# Tuning a nanobody against a bacterial RNA-binding protein

The nanobody covered a mixed surface on its target, a bacterial RNA-binding protein. In the starting model, its framework paired with the backbone of a target strand, CDR1 and CDR2 lay around a helix end and the loop after it, and CDR3 reached from that loop to another helix and the C-terminal strands. Every structure and binding effect described here was computed rather than measured.

Target sequence: MENKVTFKINGEHIELLALLKALGIAQTGGHAKMIVDSEEVTRNGITEHRRRAKCIKGDLICVGDQKIQLK

Starting nanobody: QVQLQESGGGLVQAGGSLRLTCALSERNYRTDGLGWFRQPPGKEREFVASLDERFREIHYTDSVKGRFTISRDNAENTLYLQMNSLKTEDTAVYYCAALAVDPYTGRPLRTYWGQGTQVTVSS

Residues are numbered sequentially along each chain, not by an antibody scheme. Each round made one mutation in the baseline, meaning the best design up to that point.

## 1. Asp32 to Thr

Asp32, in the binder's CDR1, rested against the target's Gln27. With threonine there, the variant was predicted to perform on par with the baseline, and it was not kept.

Thr32 still touched Gln27, and both it and the backbone of neighbouring Gly33 hydrogen-bonded to the target's Gly24 backbone. However, binder Asp52 lost contact with Gln27, and binder Asp62 with target Asn10. These gains and losses may have cancelled out.

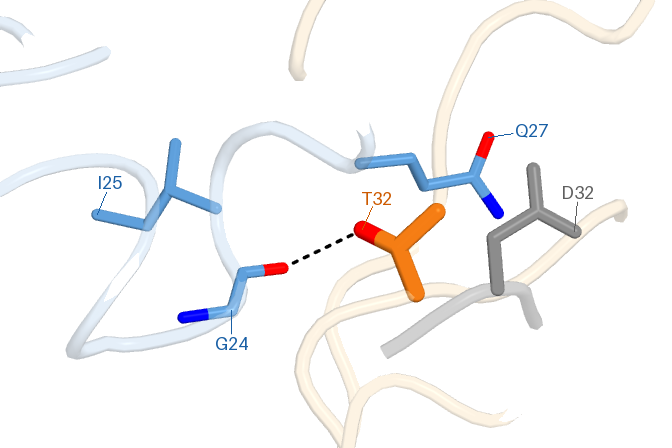
Asp32 to Thr, with the old side chain in gray, the new one in orange, and target Gly24, Ile25 and Gln27 in blue. Throughout, dashed lines are the polar contacts of just the one model drawn; some don't hold up in repeat predictions, and the text doesn't count them.

## 2. Gly106 to Ser

Gly106, in CDR3, hydrogen-bonded through its backbone to the target's His31. Changing it to serine appeared to have no effect on predicted binding, so glycine stayed.

Ser106 made the same bond. A backbone interaction needs no particular side chain, and there was probably room for a small one.

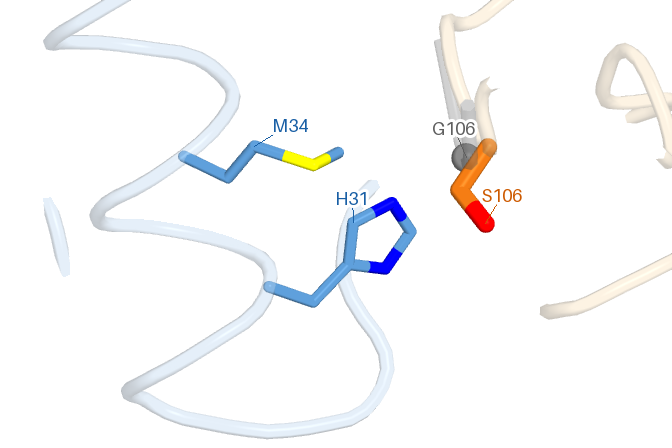
Gly106 to Ser, beside target His31 and Met34.

## 3. Arg110 to Lys

Arg110, also in CDR3, only grazed the target's Asp65. In silico, the lysine variant's affinity was about level with the baseline, which stood.

Lys110 was just as peripheral. Exchanging one flexible, positive side chain for another presumably changed little near this acidic residue.

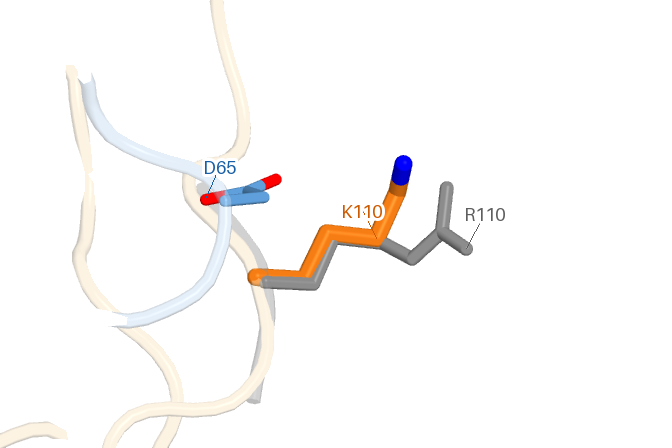
Arg110 to Lys, with target Asp65.

## 4. Leu99 to Arg

The binder's Leu99, in CDR3, made a hydrophobic contact with target Ile25. When arginine was introduced, the modelled complex was far weaker, and the mutation was dropped.

The variant could not be placed reliably on the target. A likely explanation is that burying a charge against a nonpolar surface strips away its water without supplying a partner.

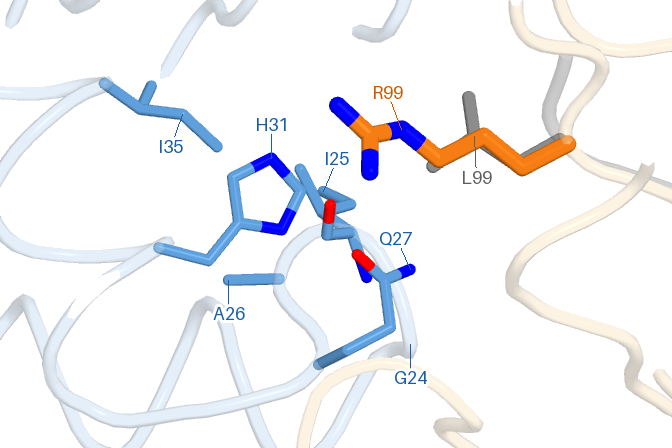
Leu99 to Arg, laid onto the earlier design's pose, with target Gly24, Ile25, Ala26, Gln27, His31 and Ile35.

## 5. Thr111 to Lys

Thr111 of CDR3 formed a hydrogen bond with the target's Gln66. The lysine variant was predicted to perform worse than the baseline and was set aside.

Its binding geometry was uncertain. Lysine carries its polar group much farther from the backbone than threonine does, so it may have been unable to reproduce that close bond.

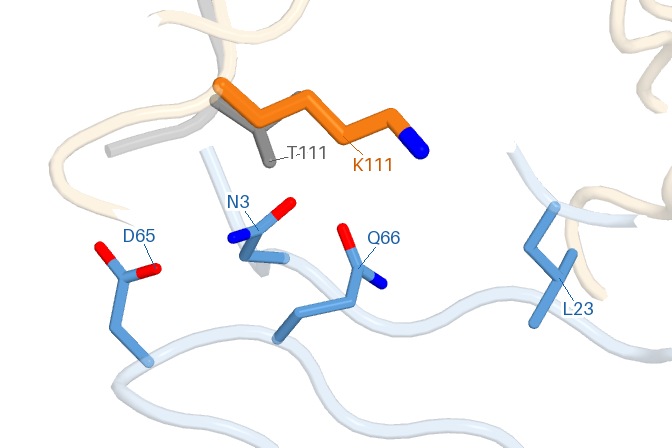
Thr111 to Lys, among target Asn3, Leu23, Asp65 and Gln66.

## 6. Ser50 to Met

Ser50, in CDR2, hydrogen-bonded to the backbone of target Ala22, near the end of a helix. Methionine appeared to impair computed binding, so serine was retained.

No dependable arrangement emerged for the complex. Methionine lacks a hydroxyl and needs more space, either of which could matter so near the target's main chain.

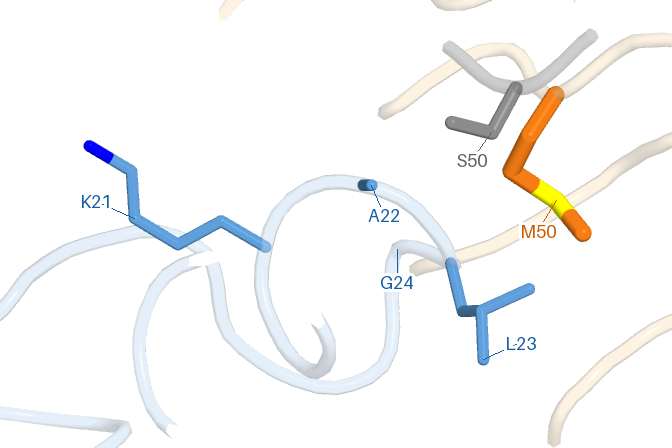
Ser50 to Met, facing target Lys21, Ala22, Leu23 and Gly24.

## 7. Arg110 to Tyr

The binder's Arg110, with its glancing contact to target Asp65, was next changed to tyrosine. Predicted affinity declined relative to the baseline, and arginine remained.

The variant's contacts could not be established, and the old ones do not explain the decline. Since lysine was tolerated, positive charge or flexibility may be useful here.

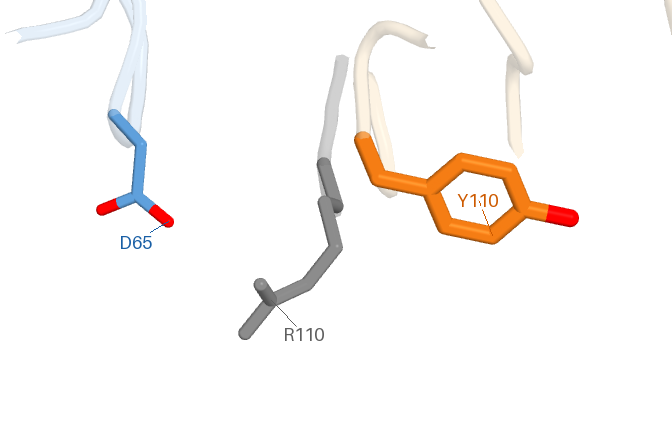
Arg110 to Tyr, near target Asp65.

## 8. Gly106 to Phe

The binder's Gly106 offered its backbone to target His31. With phenylalanine in its place, the complex was predicted to be weaker, and the baseline was unchanged.

There was no trustworthy model of the new interface. Given that serine fitted, the ring perhaps crowded the target's helix or distorted CDR3.

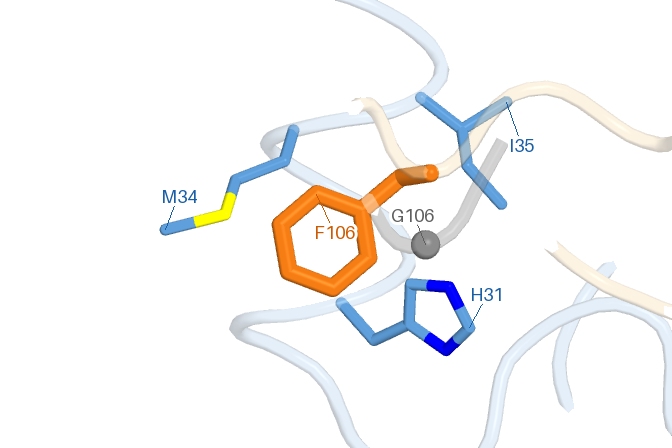
Gly106 to Phe, alongside target His31, Met34 and Ile35.

## 9. Leu99 to Trp

The binder's Leu99, lying against target Ile25, was replaced with tryptophan. This variant was predicted to perform better against the target and became the new baseline.

Trp99 preserved the Ile25 contact and also reached target Gln66. Its broad, mostly nonpolar ring probably filled space between the target's loop and strand that leucine had left open.

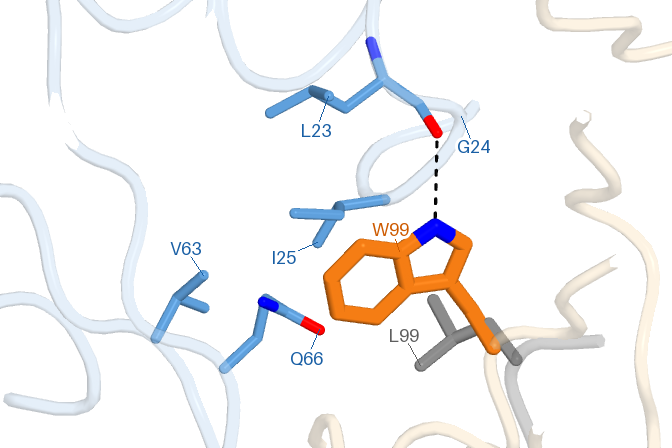
Leu99 to Trp, with target Leu23, Gly24, Ile25, Val63 and Gln66.

## 10. Arg107 to Lys

Arg107 of CDR3 had formed a salt bridge with target Glu40 at the start, but in the Trp99 baseline it merely brushed Met34, Ser38 and Glu40. Lysine appeared to improve modelled binding and was carried forward with Trp99.

Lys107 made the salt bridge to Glu40 and leaned on Met34. Because the charge was unchanged, the benefit probably came from a better fit of the shorter side chain.

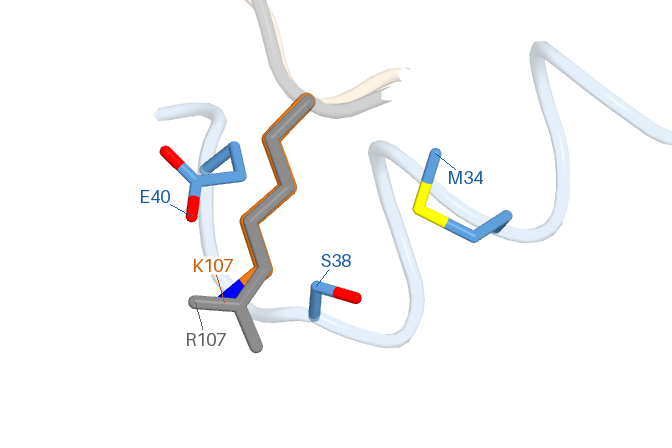
Arg107 to Lys, beside target Met34, Ser38 and Glu40.

## 11. Trp99 to Gly

In the updated baseline, binder Trp99 touched target Leu23, Gly24, Ile25 and Gln66 and hydrogen-bonded to the Leu23 backbone. With glycine substituted, computed affinity fell steeply, so tryptophan stayed.

The prediction gave no clear placement for this variant. Removing the side chain presumably left a hollow in the interface and may also have loosened CDR3.

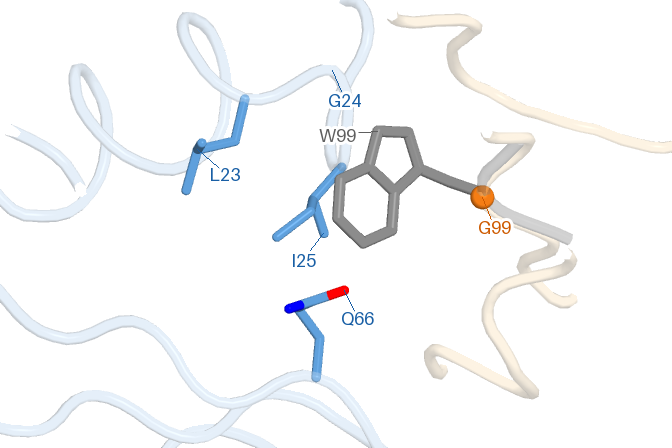
Trp99 to Gly, opposite target Leu23, Gly24, Ile25 and Gln66.

## 12. Ser50 to Ile

The binder's Ser50 now touched target Leu23 as well as bonding to the Ala22 backbone. When isoleucine was introduced, the predicted complex was much weaker, and the mutation was discarded.

New contacts could not be assigned with confidence. As with methionine, added bulk and a missing hydroxyl were plausible causes, and isoleucine's branching near the backbone may have made the fit harder still.

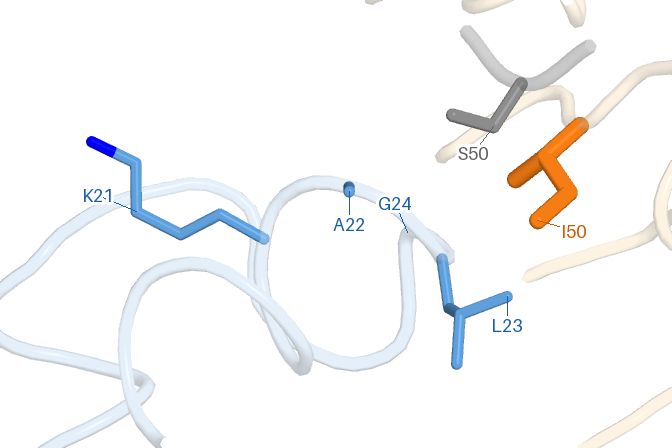
Ser50 to Ile, with target Lys21, Ala22, Leu23 and Gly24.

## 13. Asp32 to Thr

The binder's Asp32, still resting on target Gln27, was again changed to threonine, this time alongside Trp99 and Lys107. The variant was predicted to perform far better than the baseline and replaced it.

Thr32 kept the Gln27 contact and hydrogen-bonded to the backbones of target Gly24 and Ile25. Main-chain bonds also formed from binder Gly33 to target Gly24 and from binder Leu109 to target Asp65, while the losses of round 1 did not recur.

Trp99 contacted the same target loop and may have helped seat it against CDR1, although its influence was not separated from that of Lys107. A mutation that is neutral in one background can matter greatly in another.

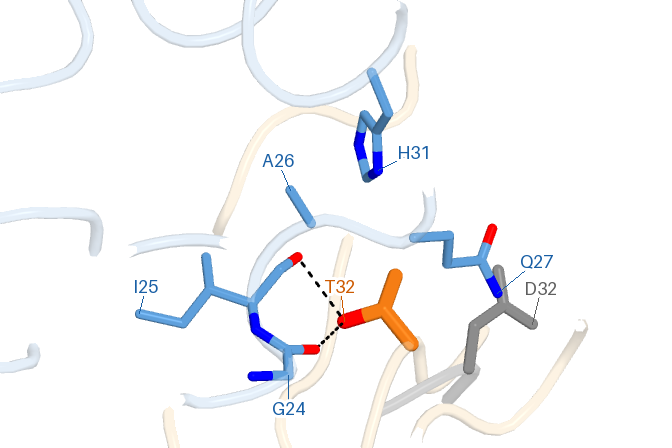
Asp32 to Thr, among target Gly24, Ile25, Ala26, Gln27 and His31.

## 14. Trp99 to Ile

The binder's Trp99 still spanned target Leu23, Gly24, Ile25 and Gln66, with its bond to the Leu23 backbone. Isoleucine appeared to impair predicted binding severely and was not adopted.

Ile99 touched only Ile25. Elsewhere, binder Pro108 gained contact with Ile25 but left target Glu40, binder Ser50 lost Leu23, and binder Leu109 lost its backbone bond to target Asp65. Hydrophobicity alone seemed insufficient to replace tryptophan, whose reach and ring NH may also have steadied the surrounding interface.

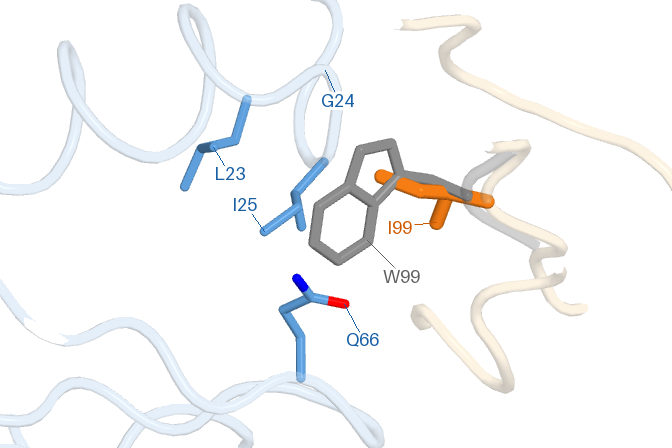
Trp99 to Ile, facing target Leu23, Gly24, Ile25 and Gln66.

## 15. Phe55 to Met

Phe55, in CDR2, lay against the target's Gln27 and Thr28. In silico, the methionine variant's affinity was comparable to the baseline's, and phenylalanine was left in place.

Met55 made no persistent contact with the target. This suggests that the ring's contact with these polar loop residues had contributed little.

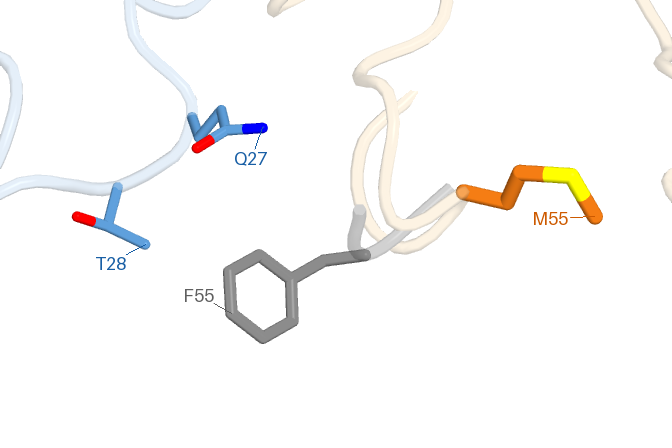
Phe55 to Met, near target Gln27 and Thr28.

## 16. Ser50 to Lys

The binder's Ser50, bonded to the target's Ala22 backbone and touching Leu23, was changed to lysine. The computed complex was far weaker, so serine remained.

How this variant would sit was unresolved. Like methionine and isoleucine, lysine probably needed more room than the site offered, with the possible added cost of burying a charge near target Lys21.

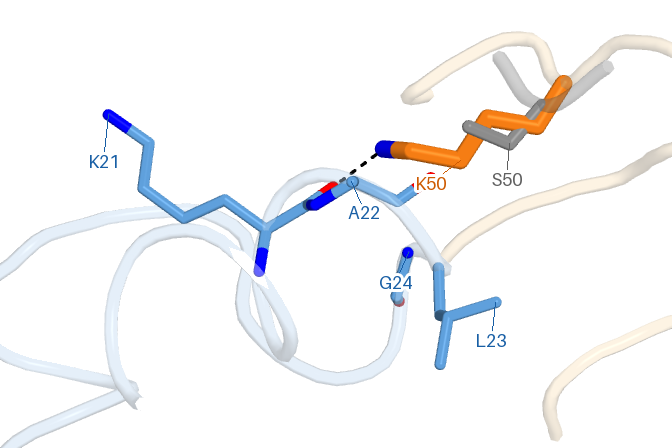
Ser50 to Lys, beside target Lys21, Ala22, Leu23 and Gly24.

## The resulting design

The best design combined Leu99 to Trp, Arg107 to Lys and Asp32 to Thr. It was predicted to bind far better than the starting nanobody, and its interface was modelled with confidence.

Final nanobody: QVQLQESGGGLVQAGGSLRLTCALSERNYRTTGLGWFRQPPGKEREFVASLDERFREIHYTDSVKGRFTISRDNAENTLYLQMNSLKTEDTAVYYCAAWAVDPYTGKPLRTYWGQGTQVTVSS

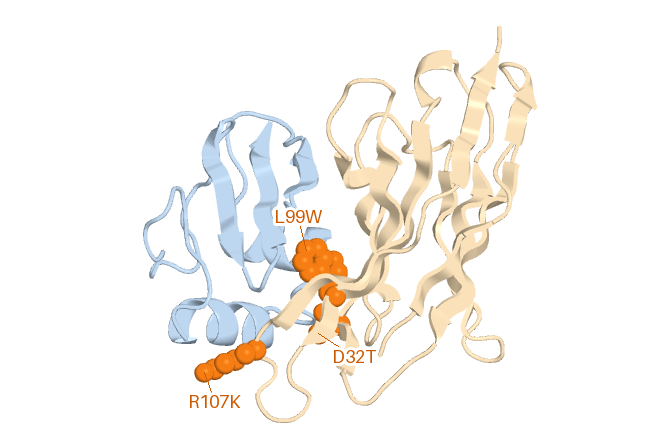
The whole final complex, with the target in pale blue, the binder in pale orange, and side chains that differ from the start as orange spheres.

## What this target wants from a binder

The predictions favored close engagement of the target from Ala22 to Gln27, particularly its backbone. That meant a broad, hydrogen-bonding tryptophan at binder position 99, a small serine at 50 and, once Trp99 and Lys107 were present, threonine at 32. Along CDR3, they favored lysine at 107 for target Glu40, a short polar threonine at 111 for target Gln66, a small residue at 106 and a flexible positive one at 110.

The binder's framework also contacted the target, with Arg45 and Phe47 pairing with the backbone of target Thr6, and Phe37 and Trp113 covering target Val5. These positions were never varied, so their importance was untested.

The predictions argued against arginine, glycine or isoleucine at binder position 99, larger side chains at 50, aromatic rings at 106 or 110, and lysine at 111.